# Mutating a minibinder against 4-carboxymuconolactone decarboxylase

A tryptophan offers its broad indole ring from a helix of the target, a bacterial 4-carboxymuconolactone decarboxylase, and an 89-residue minibinder lies across it. Every structure and outcome here comes from computational prediction, with no binding measured.

Target sequence: MPGRRQRTAQGDPFLAPFFETVIEHVWGGVWNRPGLDLKYRSLVVVSVLAATGHNQELKTHLRGALNLGWTVDELREALLQVGAYAGFSAAHEALDVLSEIVTPG

Starting binder: PSKEEVKRELRRTKNFLLRVIEYYRSDLEQMDPKERKEFQKLMLRVMARILRKAAEKSGGDPEVEKLLDEYIEELRKRQEKIRKEIEAQ

Predicted starting complex, target first:
């Protein structure tokens, strides 16, 4: 359907129970653990999502990583590192997502 | 755990949740105003539940319950500030 605006998954009422579960258990149960700061947890998450091709979630977490203080240059290097172990096609797609986030149209 | 340990953990959890709020700032910018408001409501509901769980370890201590209410309000105010900043752009 040409012209249809893409909706964010976070705003969809059908998915609200899922996101409530994720926020409570993933954020409240895992991210909230001491022993590794949020900044480094975000880099692990970005790497896993890039390696597995989950690009919708990757957008959220690349933006989150930038908000935690990772630079664009550092994230580019991290995605190249992912490519070395998960394949350069996955890295290419992930770099396209980062490029889209930091070079607005 | 002592009352003071519970209060420390509650404060630590509140500070963590403030960082989660900031983590989602850029995604909030991508949402339309209705989606943004609904996502923030969902976030606050769950964040409040996380804080209440941390506070339960005090067994209902009045000082801890007061602090819990203050921290939930602090999170709500931070969300409101971010929403207003985005919508003023």
């Amino acid at each position: 359907m040409p012209g249809r605006r893409q909706r964010t998954a976070q705003g969809d009422p059908f998915l609200a129970p899922f996101f409530e579960t994720v926020i409570e258990h993933v954020w409240g149960g895992v991210w909230n653990r001491p022993g590794l700061d949020l900044k480094y947890r975000s880099l692990v998450v970005v790497s896993v999502l890039a390696a597995t091709g989950h690009n919708q979630e990757l957008k959220t977490h690349l933006r989150g990583a930038l908000n935690l203080g990772w630079t664009v240059d550092e994230l580019r290097e991290a995605l190249l590192q992912v490519g070395a172990y998960a394949g350069f096609s996955a890295a290419h797609e992930a770099l396209d997502v980062l490029s889209e986030i930091v070079t607005p149209g | 755990p002592s009352k003071e340990e519970v209060k420390r953990e509650l404060r630590r959890t509140k500070n963590f949740l403030l960082r989660v709020i900031e983590y989602y700032r850029s995604d909030l910018e991508q949402m339309d105003p209705k989606e943004r408001k609904e996502f923030q409501k969902l976030m606050l509901r769950v964040m409040a539940r996380i804080l209440r769980k941390a506070a339960e370890k005090s067994g209902g201590d009045p000082e801890v319950e007061k602090l819990l209410d203050e921290y939930i309000e602090e999170l709500r105010k931070r969300q409101e500030k971010i929403r207003k900043e985005i919508e003023a752009q």

That tryptophan is the target's W27. The binder's first helix runs past it, reaching the target's N32 at one end and R63 at the other, while its second helix covers the target's A16 to E24. Each trial mutates the parent, meaning the best binder so far, and is compared with it.

## Trial 1: D32L

Before I put D32L on the order sheet, tell me: does it hurt predicted binding?

Prediction: No, it is essentially neutral. In this binder loop, neither aspartate nor leucine holds a steady contact with the target. The binder's E35 comes to touch the target's R7, without evident benefit. The parent stays.

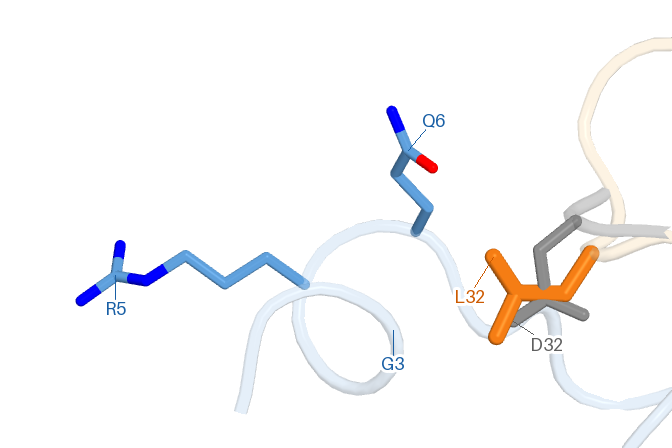
D32L near the target's G3, R5 and Q6, with the old side chain gray, the new one orange and target residues blue. In every panel, a dashed line is a polar contact in that particular model; only those that persist from model to model count as bonds in the text.

## Trial 2: Y24E

If Y24E were made, would predicted binding suffer?

Prediction: Yes, it would. On the first helix, Y24 hydrogen-bonds to the target's W27 and rests against both W27 and T60. Glutamate only grazes W27, and the binder's D27 loses its salt bridge to the target's R63, although the binder's E35 gains contact with R7. A flexible, charged side chain seems a poor substitute for a flat ring here.

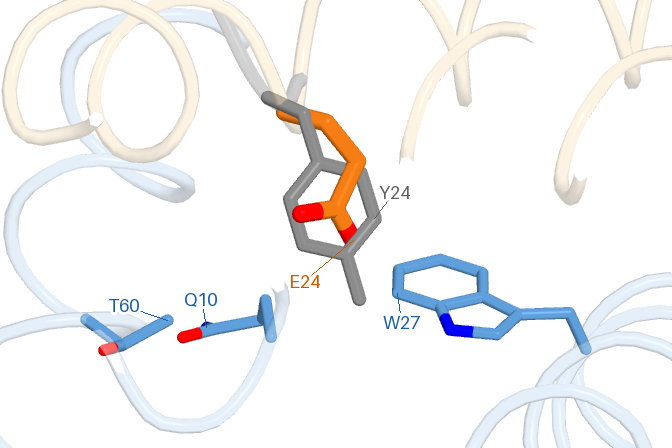
Y24E with the target's Q10, W27 and T60.

## Trial 3: R19L

Is predicted binding worse or better with R19L?

Prediction: Worse. R19, on the first helix, forms a salt bridge with the target's D37 and leans on L38. Leucine cannot pair with an acid and merely brushes the target's L38 and L68. The binder's Y23 and D27 also lose some contacts, so arginine's reach and charge may help seat the whole helix.

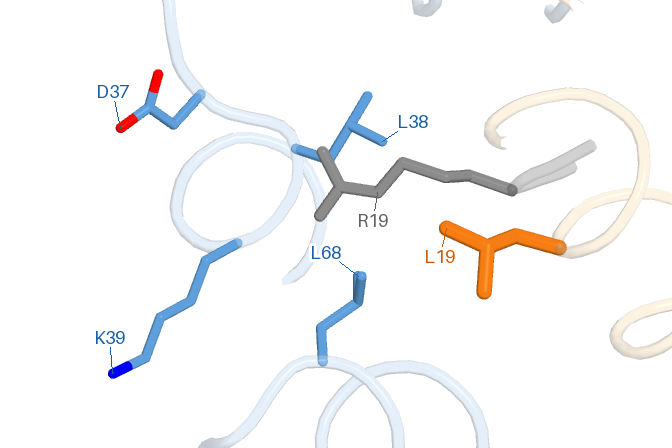
R19L with the target's D37, L38, K39 and L68.

## Trial 4: Y24A

Before I order Y24A, does it hurt predicted binding?

Prediction: Yes, binding suffers badly. Alanine's methyl group keeps no steady contact where tyrosine met the target's W27 and T60. The binder also loses the Y23 backbone hydrogen bond to the target's N67 and the D27 salt bridge to R63. A new hydrogen bond from the binder's T13 to the target's N32 does not compensate, probably because so much packing is gone.

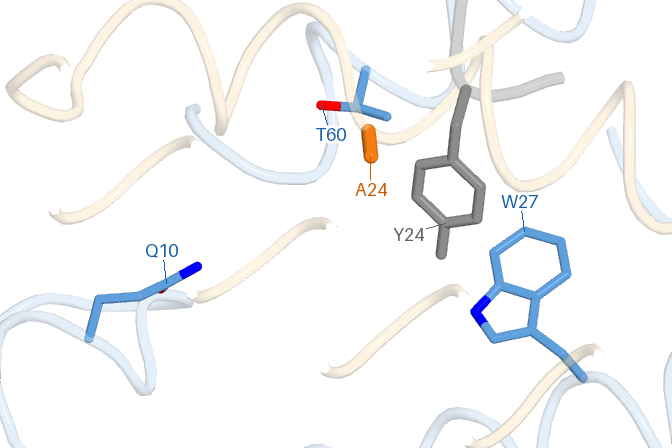
Y24A with the target's Q10, W27 and T60.

## Trial 5: Y24I

If Y24I were made, would predicted binding suffer?

Prediction: Yes, it would. Isoleucine is hydrophobic, yet it makes no lasting contact with the target's W27 or T60. The binder's Y23 gains the target's S42, but its S26 loses a hydrogen bond to N67 and its L42 parts from F19. Hydrophobicity alone appears insufficient without the ring's length and shape.

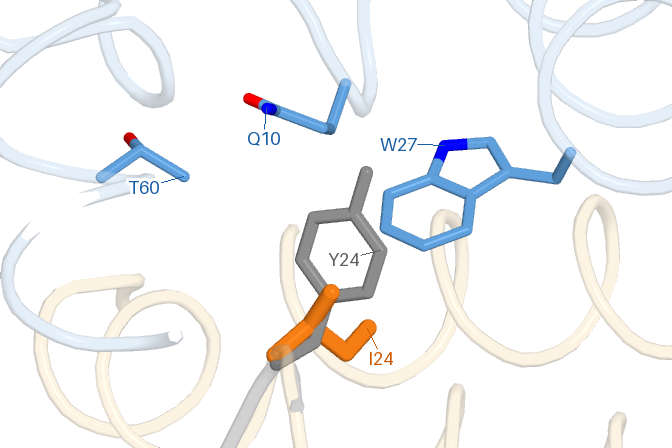
Y24I with the target's Q10, W27 and T60.

## Trial 6: T13I

Is predicted binding worse or better with T13I?

Prediction: Neither; it is about unchanged. Threonine and isoleucine both just skim the target's N32 from the first helix. Trading a hydroxyl for more hydrocarbon seems to matter little at this edge, and the parent stays.

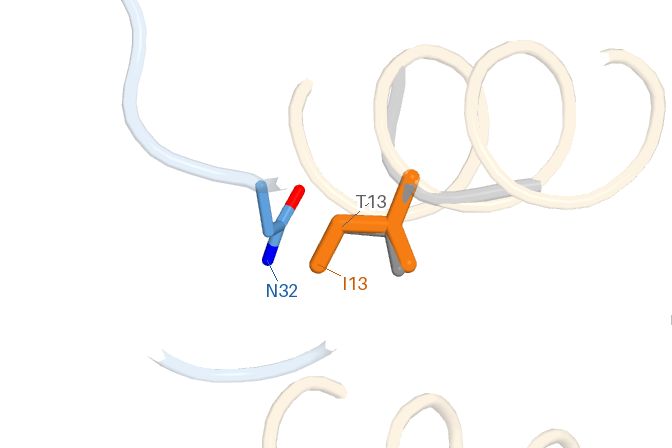
T13I beside the target's N32.

## Trial 7: I50Y

Before I50Y goes on the order sheet, does it hurt predicted binding?

Prediction: Yes, binding suffers. On the second helix, I50 lightly touches the target's I23, E24 and G28. Tyrosine settles against G28 and hydrogen-bonds to its backbone and to N32. These added contacts do not explain the decline, though fitting a large polar ring here may carry a cost.

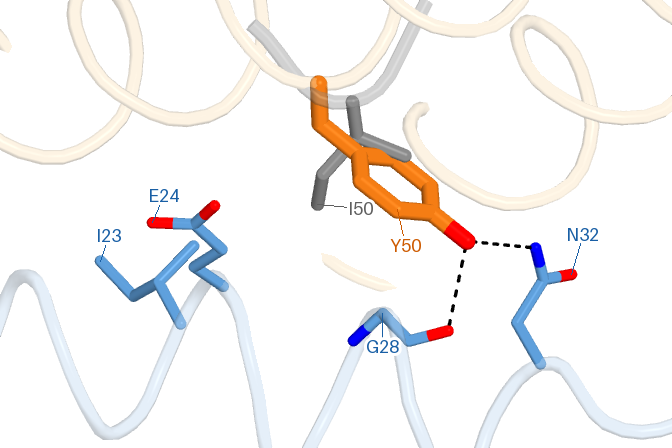
I50Y with the target's I23, E24, G28 and N32.

## Trial 8: E22D

If E22D were made, would predicted binding suffer?

Prediction: No, it would hold steady. E22, on the first helix, hydrogen-bonds through its backbone to the target's N67. The shorter aspartate keeps the charge but has only a faint contact with N67, which suggests that this bond contributes little alone. The parent stays.

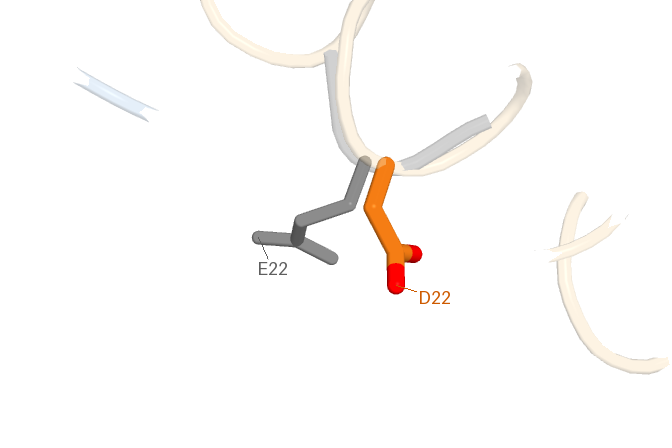
E22D, with no target residue close enough to be drawn.

## Trial 9: E22F

Is predicted binding worse or better with E22F?

Prediction: Better. Phenylalanine keeps the backbone hydrogen bond to the target's N67 and also lies against that residue. An aromatic ring can cover an asparagine's flat amide, plausibly supplying packing that neither acid offers. E22F is carried into the new parent.

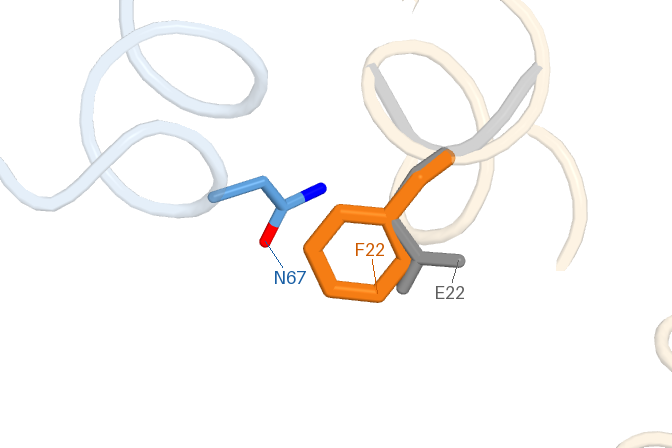
E22F beside the target's N67.

## Trial 10: Q30L

Before I order Q30L, does it hurt predicted binding?

Prediction: No, it actually helps. Late in the first helix, glutamine and leucine both rest on the target's R63, so the contacts alone do not explain the gain. Leucine may better suit the hydrocarbon stem of arginine, and it also favors helices. The parent now carries E22F/Q30L.

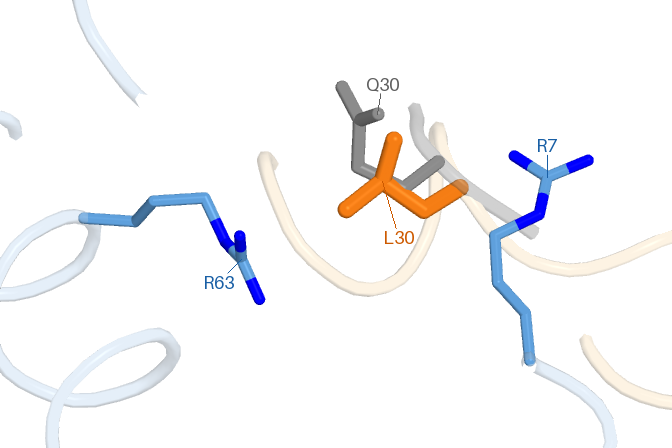
Q30L with the target's R7 and R63.

## Trial 11: Y24F

If Y24F were made, would predicted binding suffer?

Prediction: No, it would hold steady. Phenylalanine gives up the hydrogen bond to the target's W27 but stays against W27 and T60. The binder's R12 and Y23 pick up the target's P34 and S42, respectively. Set beside the glutamate, alanine and isoleucine results, this suggests that the ring matters more than its hydroxyl. The parent keeps tyrosine.

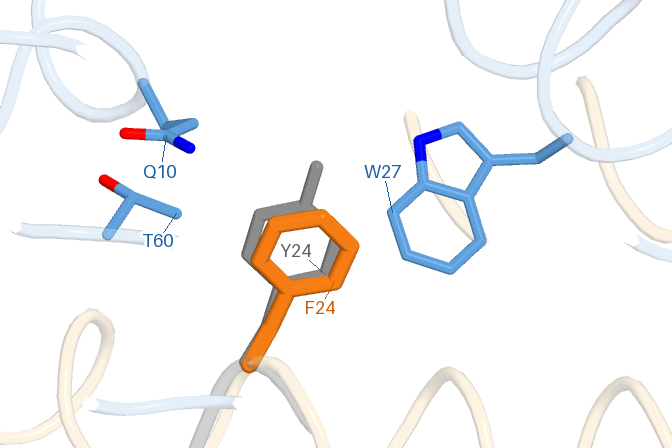
Y24F with the target's Q10, W27 and T60.

## Trial 12: S26T

Is predicted binding worse or better with S26T?

Prediction: Neither; it is about the same. From the first helix, serine and threonine each touch the target's R63 and hydrogen-bond to N67. Both offer a hydroxyl, and the extra methyl seems merely tolerated. The parent keeps serine.

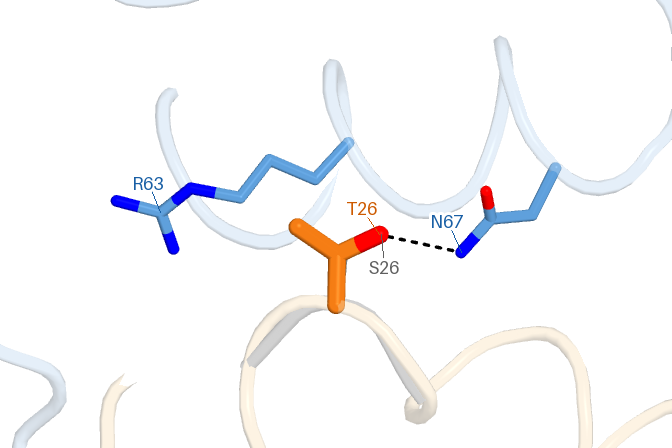
S26T with the target's R63 and N67.

## Trial 13: Y23V

Before I put Y23V on the order sheet, does it hurt predicted binding?

Prediction: Yes, binding suffers greatly. Y23 extends from the first helix among the target's W27, W31, H61, G64 and L68, hydrogen-bonding to H61. Valine retains G64, L68 and the backbone bond to N67, but loses the tryptophans and histidine.

The binder shifts position: its F22 loses the hydrogen bond to N67, and its Y24 loses both T60 and the hydrogen bond to W27. New contacts from the binder's R12, T13 and M43 do not make up for this. Valine is probably too short to fill the pocket.

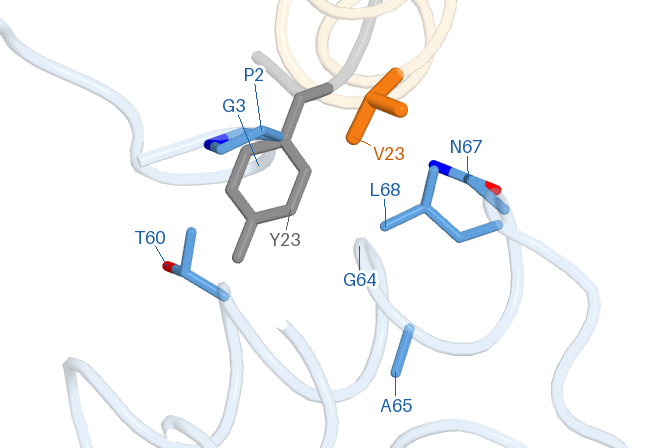
Y23V with the target's P2, G3, T60, G64, A65, N67 and L68.

## Trial 14: L30H

If L30H were made, would predicted binding suffer?

Prediction: Yes, it would. Histidine sits against the target's R63 just as leucine does, so the contacts leave the difference unexplained. Since leucine also outperforms glutamine, a nonpolar side chain may suit this spot best. The parent keeps leucine.

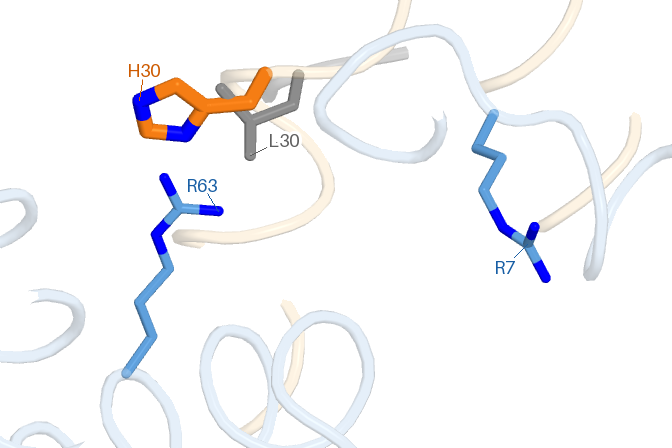
L30H with the target's R7 and R63.

## Trial 15: V46A

Is predicted binding worse or better with V46A?

Prediction: Better. On the second helix, V46 meets the target's E20, I23 and E24. Alanine keeps I23 and E24, while the binder's R45 now nestles against E20 in addition to pairing with its charge. The smaller residue may let the helices fit more snugly, and alanine favors a helix more than valine does. The parent becomes E22F/Q30L/V46A.

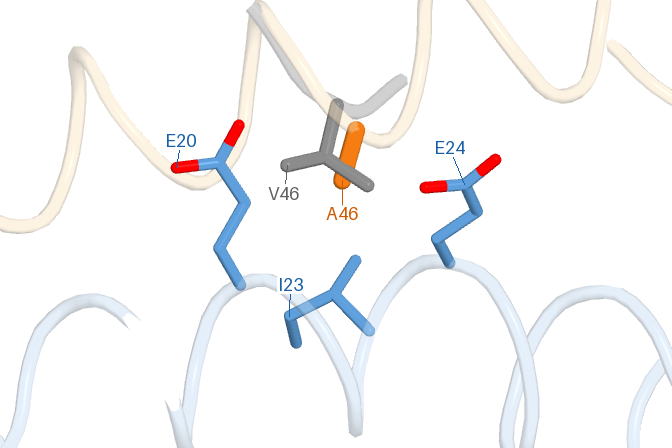
V46A with the target's E20, I23 and E24.

## Trial 16: Y23I

Before I order Y23I, does it hurt predicted binding?

Prediction: Yes, binding suffers severely. Of tyrosine's partners on the target, isoleucine retains only W27, and the hydrogen bonds to H61 and N67 disappear. The binder's Y24 exchanges the target's T60 for Q10. Like valine, this branched side chain apparently cannot replace a long ring with a polar tip.

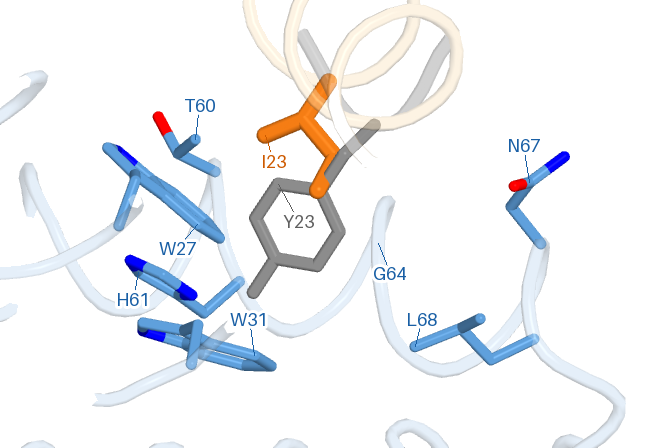
Y23I with the target's W27, W31, T60, H61, G64, N67 and L68.

## The resulting design

The best design is E22F/Q30L/V46A, predicted to bind far better than the starting binder, with a confidently modelled interface.

Final binder: PSKEEVKRELRRTKNFLLRVIFYYRSDLELMDPKERKEFQKLMLRAMARILRKAAEKSGGDPEVEKLLDEYIEELRKRQEKIRKEIEAQ

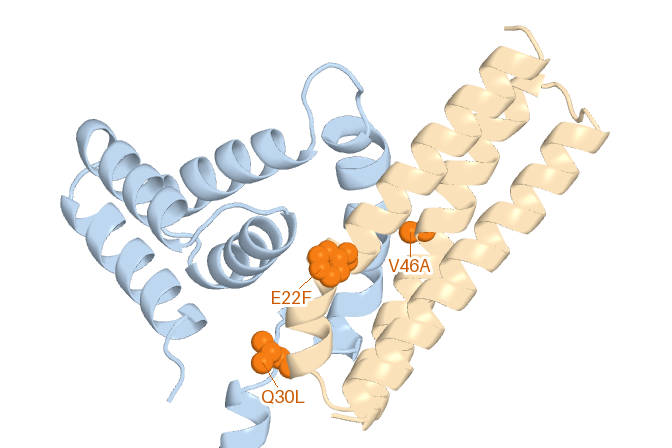
The whole final complex, with the target pale blue, the binder pale orange and the side chains that differ from the start as orange spheres.

## What this target wants

The predictions favor neighboring aromatic residues on the binder's first helix. Position 23 suits tyrosine, filling the pocket by the target's W27, W31 and H61, though its ring and hydroxyl are not tested separately. Position 24 takes tyrosine or phenylalanine against the target's W27 and T60.

Around these, the predictions favor arginine at binder position 19 for the target's D37, phenylalanine at 22 over N67, leucine at 30 against R63, and a small alanine at 46 facing I23 and E24. Serine and threonine serve equally at 26, and positions 13 and 32 tolerate the hydrophobic mutations tried.

The binder's F16 and V20 also cover the target's W27, its D27 pairs with R63, and its R45 and R49 meet the acidic E20 and E24. The final model adds salt bridges from the binder's D32 and E35 to the target's R7. No trial isolates the value of these contacts.

The predictions argue against small or branched side chains at binder positions 23 and 24, glutamate at 24, leucine at 19, histidine at 30, and tyrosine at 50, despite the hydrogen bonds it adds.